Designing a minibinder against ribonuclease VapC

This site on ribonuclease VapC, from a Gemmatimonadota bacterium, poses a mixed chemical problem: nonpolar side chains, exposed backbone and charged groups lie close together, and a 63-residue helical binder must accommodate them all. Every structure and binding outcome here is a computer model's prediction, not a measurement.

Target sequence: MTMVDEILFADTNVFLAATDRSRKHHAEARELLQAAGGGKAVLAVSGQIIREYLVVATRPVEVNGLGLAVEDALKNIDVFTRPPFLFCEESERVSRRLRDLVQTHRLTGKRVHDGNIVATMLAEGIDRLITENAGDFASFKEIEAIGLAFMRL

Starting binder: RLEELRGRLAQLQDELAEVQALHAEAEGSEESEYYAAEIMDYQKMIIEVKLQIMREKKRLAAQ

Predicted structure:
């Protein structure tokens, strides 16, 4: 099944993999971003994804960052947050859905950040997530997590 | 309703392709920025129609 006319929410590590040539799934991530840029699929992103991207992208390579200059990281963000990408707002509606997810899944600590991705998706009616680590989202039955290695365009 | 949305999507995609061709011909000219802005406008409209299609498909599947 092709991803044509699909709307996929993209996890932070997808954009990091597309940026960092040394990543295992760099080629798959770049292909996905190119398909989105060409309009074959719509990739959705949120302020959370942008913040997480900036943290890792500007972090020194020595501590598992990408070592990008601020200007270069911001240029990348400009691409990911403009058409043909979909930018999802983190509204009050997202916060309410997060509270429900925290209760339902008993989310604690850093897992709440994963829950907020799911809450953002559900607020837009998006139920498919593309990520390097689909297993991290396996407990969220409200969505389907798709690994970059299994993506078909 | 779904058929109407798919028709509008196809028309917008055709119009985008026409503007993209004009943009490619205008490379290096004063008109290039104008066509780039039109491309963004069409891309935005296409995203919105795709969202409507996705939501309509989900509504129908819930029946």
């Amino acid at each position: 099944m092709t991803m044509v006319d699909e709307i996929l929410f993209a996890d932070t590590n997808v954009f990091l993999a597309a940026t960092d040539r040394s990543r295992k799934h760099h080629a798959e991530a770049r292909e996905l971003l190119q398909a989105a840029g060409g309009g074959k699929a719509v990739l959705a992103v949120s302020g959370q994804i942008i913040r997480e991207y900036l943290v890792v992208a500007t972090r020194p390579v020595e501590v598992n960052g990408l070592g990008l200059a601020v200007e270069d990281a911001l240029k990348n963000i400009d691409v990911f947050t403009r058409p043909p990408f979909l930018f999802c707002e983190e509204s009050e509606r997202v916060s309410r859905r997060l509270r429900d997810l925290v209760q339902t899944h008993r989310l604690t600590g850093k897992r709440v950040h994963d829950g907020n991705i799911v809450a953002t998706m559900l607020a837009e009616g998006i139920d498919r997530l593309i990520t390097e680590n689909a297993g991290d989202f396996a407990s969220f039955k409200e969505i389907e997590a798709i690994g970059l290695a299994f993506m078909r365009l | 309703r779904l058929e109407e949305l798919r028709g509008r999507l196809a028309q917008l995609q055709d119009e985008l392709a026409e503007v993209q061709a004009l943009h490619a011909e205008a490379e290096g000219s004063e008109e290039s920025e104008y066509y780039a802005a039109e491309i963004m406008d069409y891309q935005k409209m296409i995203i919105e129609v795709k969202l409507q299609i996705m939501r309509e498909k989900k509504r129908l599947a819930a029946q």

The binder initially docks through its second helix. Each trial makes substitutions in the running best, at first the starting binder, and is compared with it. Target residues are marked as such; all others are the binder's.

1. Problem: What is the predicted binding consequence of Gln43 to His, Ile47 to Lys and Arg55 to Lys? Solution: Reduced binding, with no reliable pose. Originally, Gln43 and Ile47 lie against target Pro83 and Pro84, and Arg55 pairs with target Glu124. Putting a charge on the nonpolar surface under position 47 may be the cost.

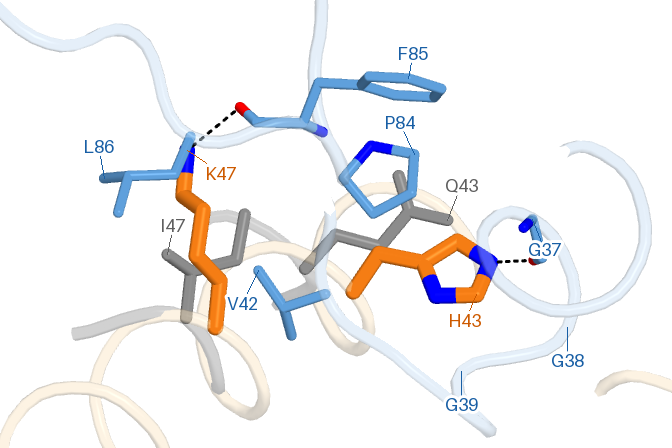
Ile47 to Lys and Gln43 to His near target Val42, Pro84 and Leu86, with old side chains gray, new ones orange and target residues blue. Only one of the repeated predictions is pictured each time, with dashes for its possible hydrogen bonds; the text follows the consensus of the predictions, so the two can differ.

2. Problem: Judge Gln43 to Tyr with Leu51 to Lys: does predicted binding drop? Solution: No, it climbs sharply, and this becomes the running best. Tyr43 keeps the proline contacts and adds packing and a backbone hydrogen bond at target Gly37, plausibly through its longer reach. Lys51 retains target Leu86 but loses target Ile7. The pose shifts, bringing first-helix Arg6 and Leu9 to target Asp5, and Gln13 to target Gly39. The two substitutions cannot be credited separately.

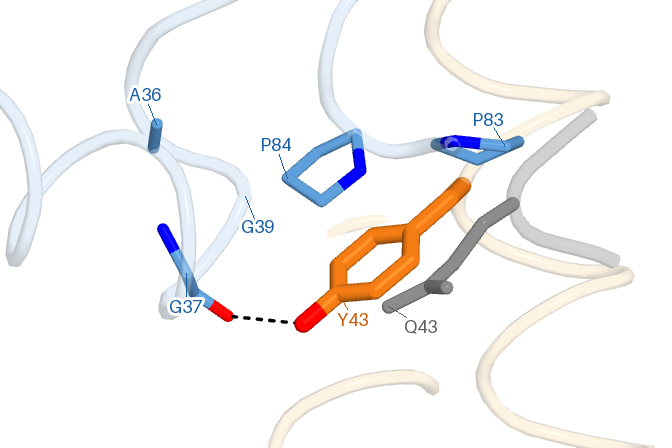
Gln43 to Tyr beside target Gly37, Pro83 and Pro84.

3. Problem: Would Arg1 to Gln with Met54 to Gln be predicted to bind less well than the running best? Solution: Yes, far less well. Position 1 has no lasting contact either way. Met54 rests on target Glu6 and Ile7; Gln54 keeps only the latter, adding a backbone hydrogen bond there. These small changes do not explain so large a loss.

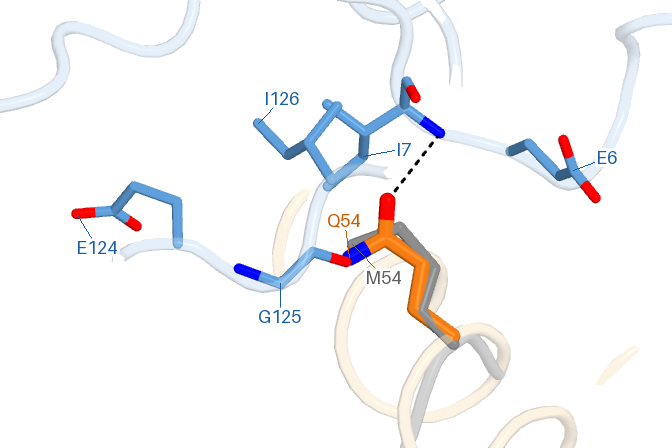
Met54 to Gln among target Glu6, Ile7 and Glu124.

4. Problem: True or false: Met40 to Glu, Lys50 to Phe and Met54 to Gln strengthen predicted binding. Solution: True, and all three enter the running best. Glu40 stays on target Pro83 and adds a salt bridge to target Arg82. Phe50 gives up lysine's backbone hydrogen bonds but covers target Val4 through Ile7, Ala41 and Val42, a broad patch that seems suited to a ring. Gln54 now hydrogen-bonds to the backbone of target Glu124 and Gly125. Given trial 3, its value may depend on its neighbors.

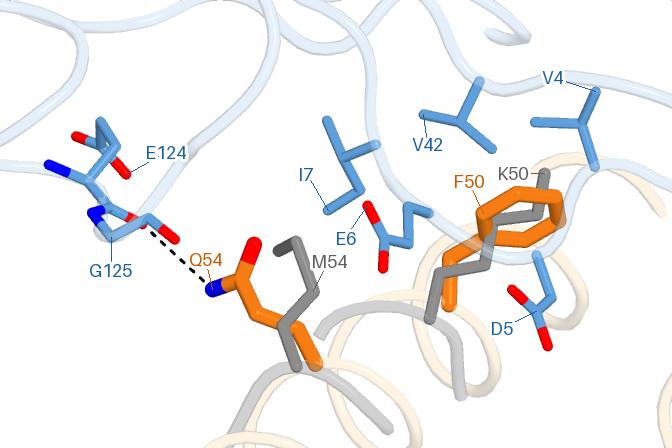
Lys50 to Phe and Met54 to Gln near target Ile7, Val42, Glu124 and Gly125.

5. Problem: Would you expect Ile47 to Tyr with Phe50 to Leu to help engagement? Solution: No, the model expects them to hinder it greatly. Tyr47 trades packing on the target's prolines for target Leu86 and backbone hydrogen bonds, while Leu50 covers less than the ring. The pose shifts, and Gln13 and Gln20 lose their bonds to the target's glycine backbone. New hydrogen bonds apparently cannot repay the disturbed fit.

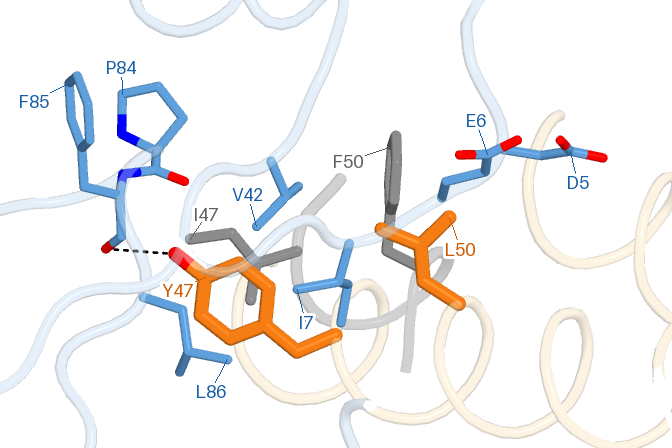
Phe50 to Leu and Ile47 to Tyr near target Ile7, Val42 and Pro84.

6. Problem: Any predicted binding penalty from Ile46 to Leu with Ile53 to Val? Solution: Yes, a penalty. Ile46 grazes target Gly39 and Val42, whereas Leu46 grazes only the glycine. Val53 still meets target Asp5. Slightly poorer packing is possible, but the contacts say little.

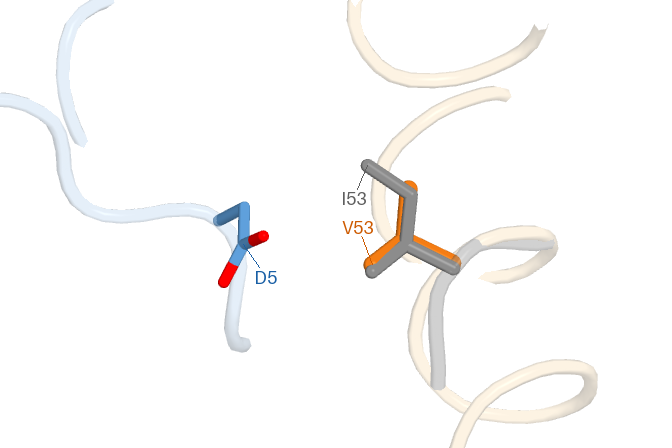
Ile53 to Val beside target Asp5.

7. Problem: Summarise the predicted effect of Ser32 to Ala, Tyr34 to Lys and Glu48 to Lys. Solution: Essentially unaltered binding, so the running best stands. None of these second-helix positions holds on to the target before or after, which probably explains why even a charge reversal is tolerated.

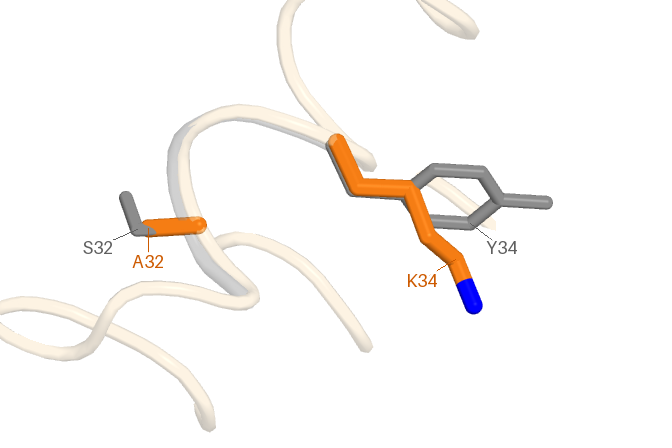
Ser32 to Ala and Tyr34 to Lys, with no target residue near enough to draw.

8. Problem: Does modelled binding drop with Gln13 to Phe and Glu40 to Asp? Solution: Yes, steeply. Phe13 still touches target Gly39, but its ring cannot replace glutamine's hydrogen bond. Asp40, one carbon shorter than glutamate, loses target Arg82 and Pro83, suggesting that charge needs reach. Gln20 and Tyr43 also lose their bonds to target Gly37.

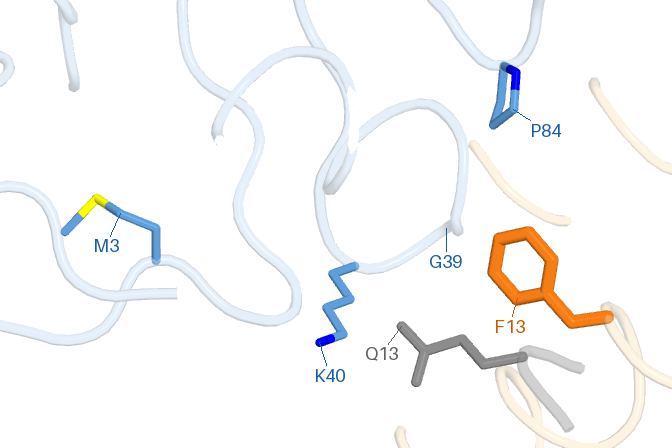
Gln13 to Phe near target Gly39 and Lys40.

9. Problem: Would Ile46 to Lys with Phe50 to Arg bind less well in the model? Solution: Yes, much less well, and no dependable pose emerges. Ile46 is only marginally involved, but Phe50 covers a wide patch including target Ile7 and Val42. Two added charges near that nonpolar surface are probably hard to bury.

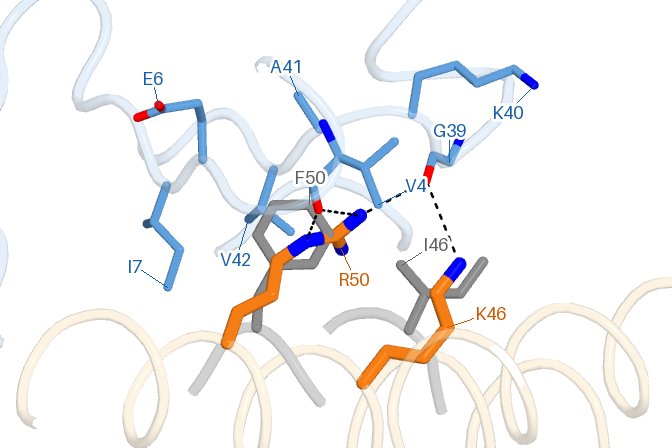
Phe50 to Arg and Ile46 to Lys near target Ile7, Gly39 and Val42.

10. Problem: True or false: Tyr43 to Trp with Met45 to Arg improves predicted binding. Solution: False; it gets far weaker. Trp43 reproduces tyrosine's contacts with target Gly37, Pro83 and Pro84, and position 45 stays out of contact. Gln13 and Lys57 lose some packing, but the size of the drop remains unexplained.

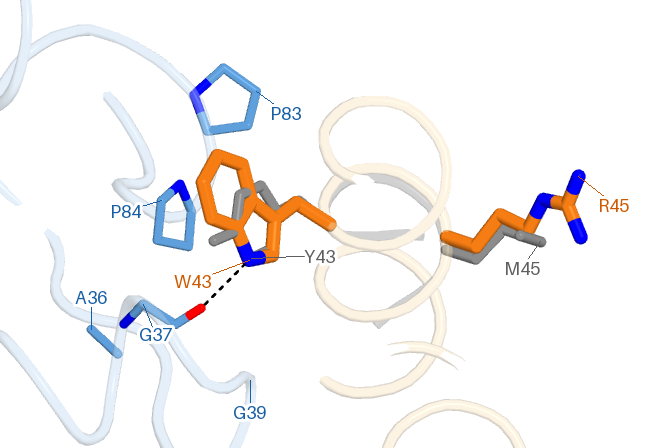
Tyr43 to Trp and Met45 to Arg, with target Gly37, Pro83 and Pro84.

11. Problem: Should Ile46 to Met with Lys51 to Gln help the binder engage? Solution: No, they are predicted to hinder it. Met46 settles more firmly on target Gly39, but Gln51 merely brushes target Ile7 and Leu86, and Lys57 stops packing against target Glu6. Lysine's longer hydrocarbon stem may cover target Leu86 better.

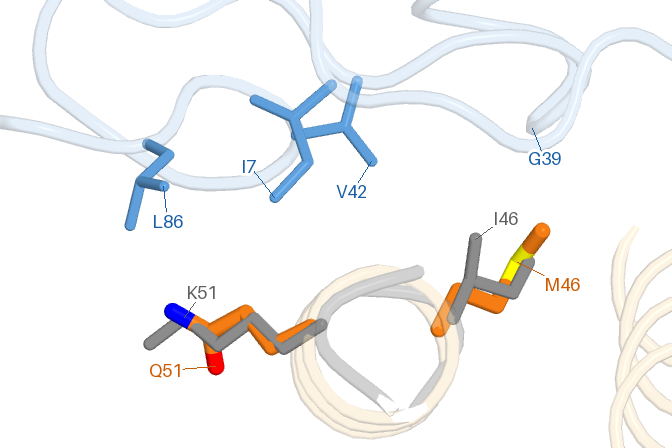
Lys51 to Gln and Ile46 to Met near target Gly39 and Leu86.

12. Problem: Any computed penalty from Gln11 to Arg, His23 to Tyr and Tyr34 to Lys? Solution: None to speak of, and no bonus either, so they are not kept. Neither old nor new side chains contact the target steadily, which likely leaves the interface undisturbed.

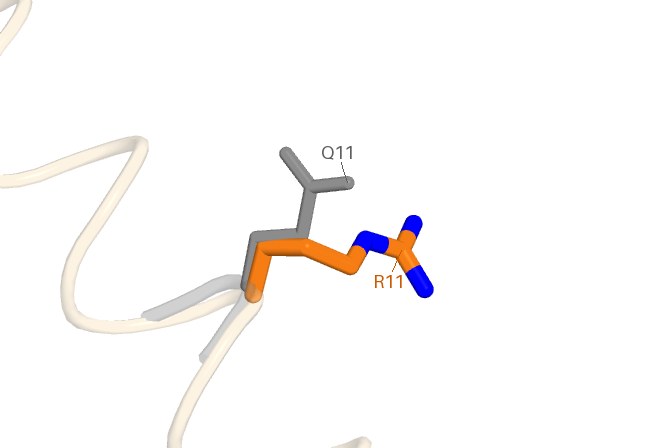
Gln11 to Arg, with no target residue within drawing range.

13. Problem: What do Arg6 to Val and Tyr43 to Asp do to predicted binding? Solution: They greatly reduce it, leaving the pose uncertain. Valine cannot make Arg6's salt bridge to target Asp5. Short, charged aspartate seems ill suited to spanning target Gly37 and the prolines as Tyr43 does. Either loss could dominate.

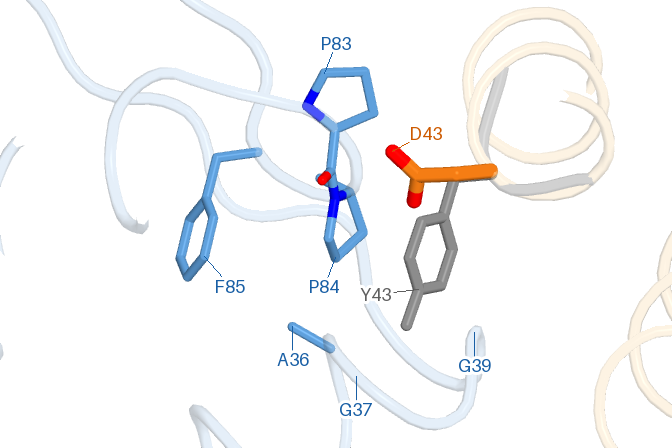
Tyr43 to Asp, overlaid on the earlier design's pose, near target Gly37, Pro83 and Pro84.

14. Problem: Judge Glu40 to Trp, Ile47 to Asn and Phe50 to Ile: does predicted binding fall? Solution: Yes, heavily, and the model finds no convincing placement. The variant removes the charge facing target Arg82, puts a polar group where Ile47 meets target Val42 and the prolines, and shrinks the broad contact at position 50. Any of these could contribute.

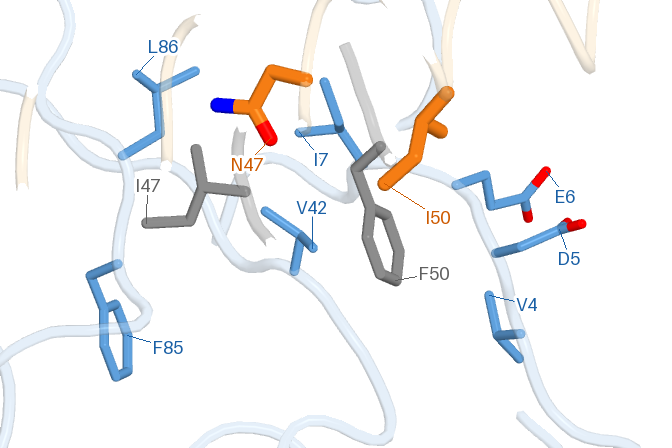
Phe50 to Ile and Ile47 to Asn near target Ile7, Val42 and Leu86.

15. Problem: Would Leu16 to Met with Lys58 to Gln be expected to trail the running best? Solution: Yes, predicted binding is weaker. Met16 lies against target Gly38 as leucine does. Gln58 keeps the backbone hydrogen bond to target Gly125 but loses the packing there and the salt bridge to target Asp127, making position 58 the likelier cause.

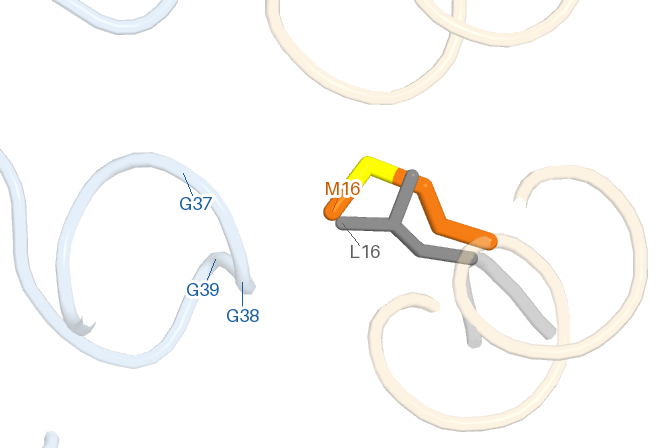
Leu16 to Met beside target Gly37, Gly38 and Gly39.

16. Problem: True or false: Glu40 to Asn, Ile47 to Phe and Lys57 to Ser strengthen modelled binding. Solution: False; it weakens greatly. Asn40 keeps target Pro83 but loses the salt bridge. Phe47, like tyrosine earlier, leaves the prolines for target Leu86. Ser57 forfeits lysine's salt bridges to target Asp5 and Glu6. Lost charge pairing and altered packing may both count.

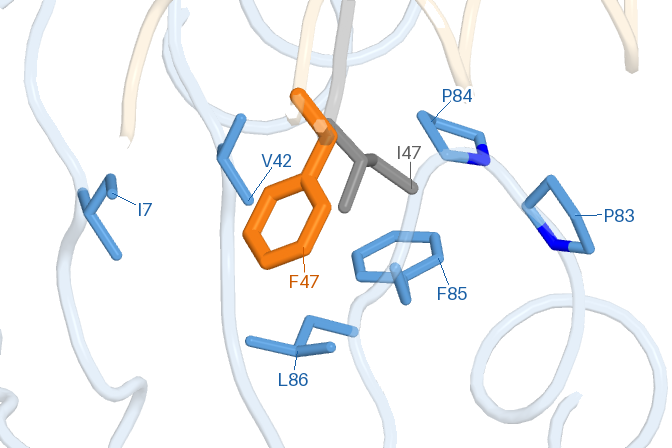
Ile47 to Phe among target Val42, Pro83, Pro84 and Leu86.

The overall best is the design from trial 4, carrying Glu40, Tyr43, Phe50, Lys51 and Gln54. Its modelled interface is confident, and it is predicted to bind far better than the starting binder.

Final binder: RLEELRGRLAQLQDELAEVQALHAEAEGSEESEYYAAEIEDYYKMIIEVFKQIQREKKRLAAQ

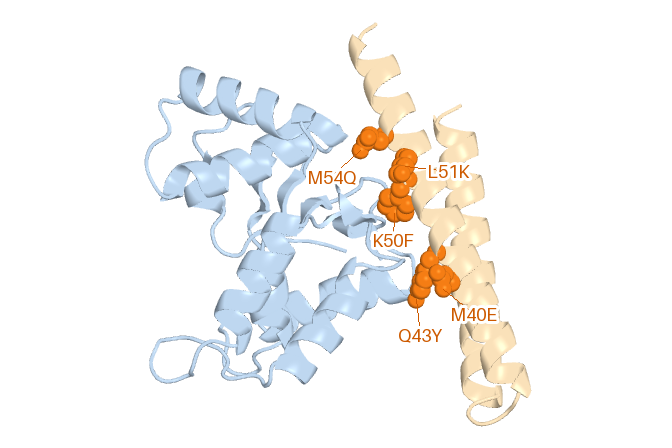
The whole final complex, with the target pale blue, the binder pale orange and side chains that differ from the start as orange spheres.

Because substitutions come in groups, preferences at single positions are inferences. The predictions favor a second-helix core of Tyr43 spanning target Gly37 and the prolines, compact nonpolar Ile47 on target Val42 and the prolines, and aromatic Phe50 over target Val4 through Ile7. Lys51 adds a long stem against target Leu86.

Around that core, they favor long charged side chains: Glu40 for target Arg82, Arg6 and Lys57 for the target's Asp5 and Glu6 loop, and Lys58 for target Asp127. Glutamines at 13, 20 and, in this setting, 54 supply hydrogen bonds to exposed target backbone. The predictions argue against rings or polar groups at 47, replacing the ring at 50, tryptophan or aspartate at 43, and shortening or neutralizing the salt-bridge partners.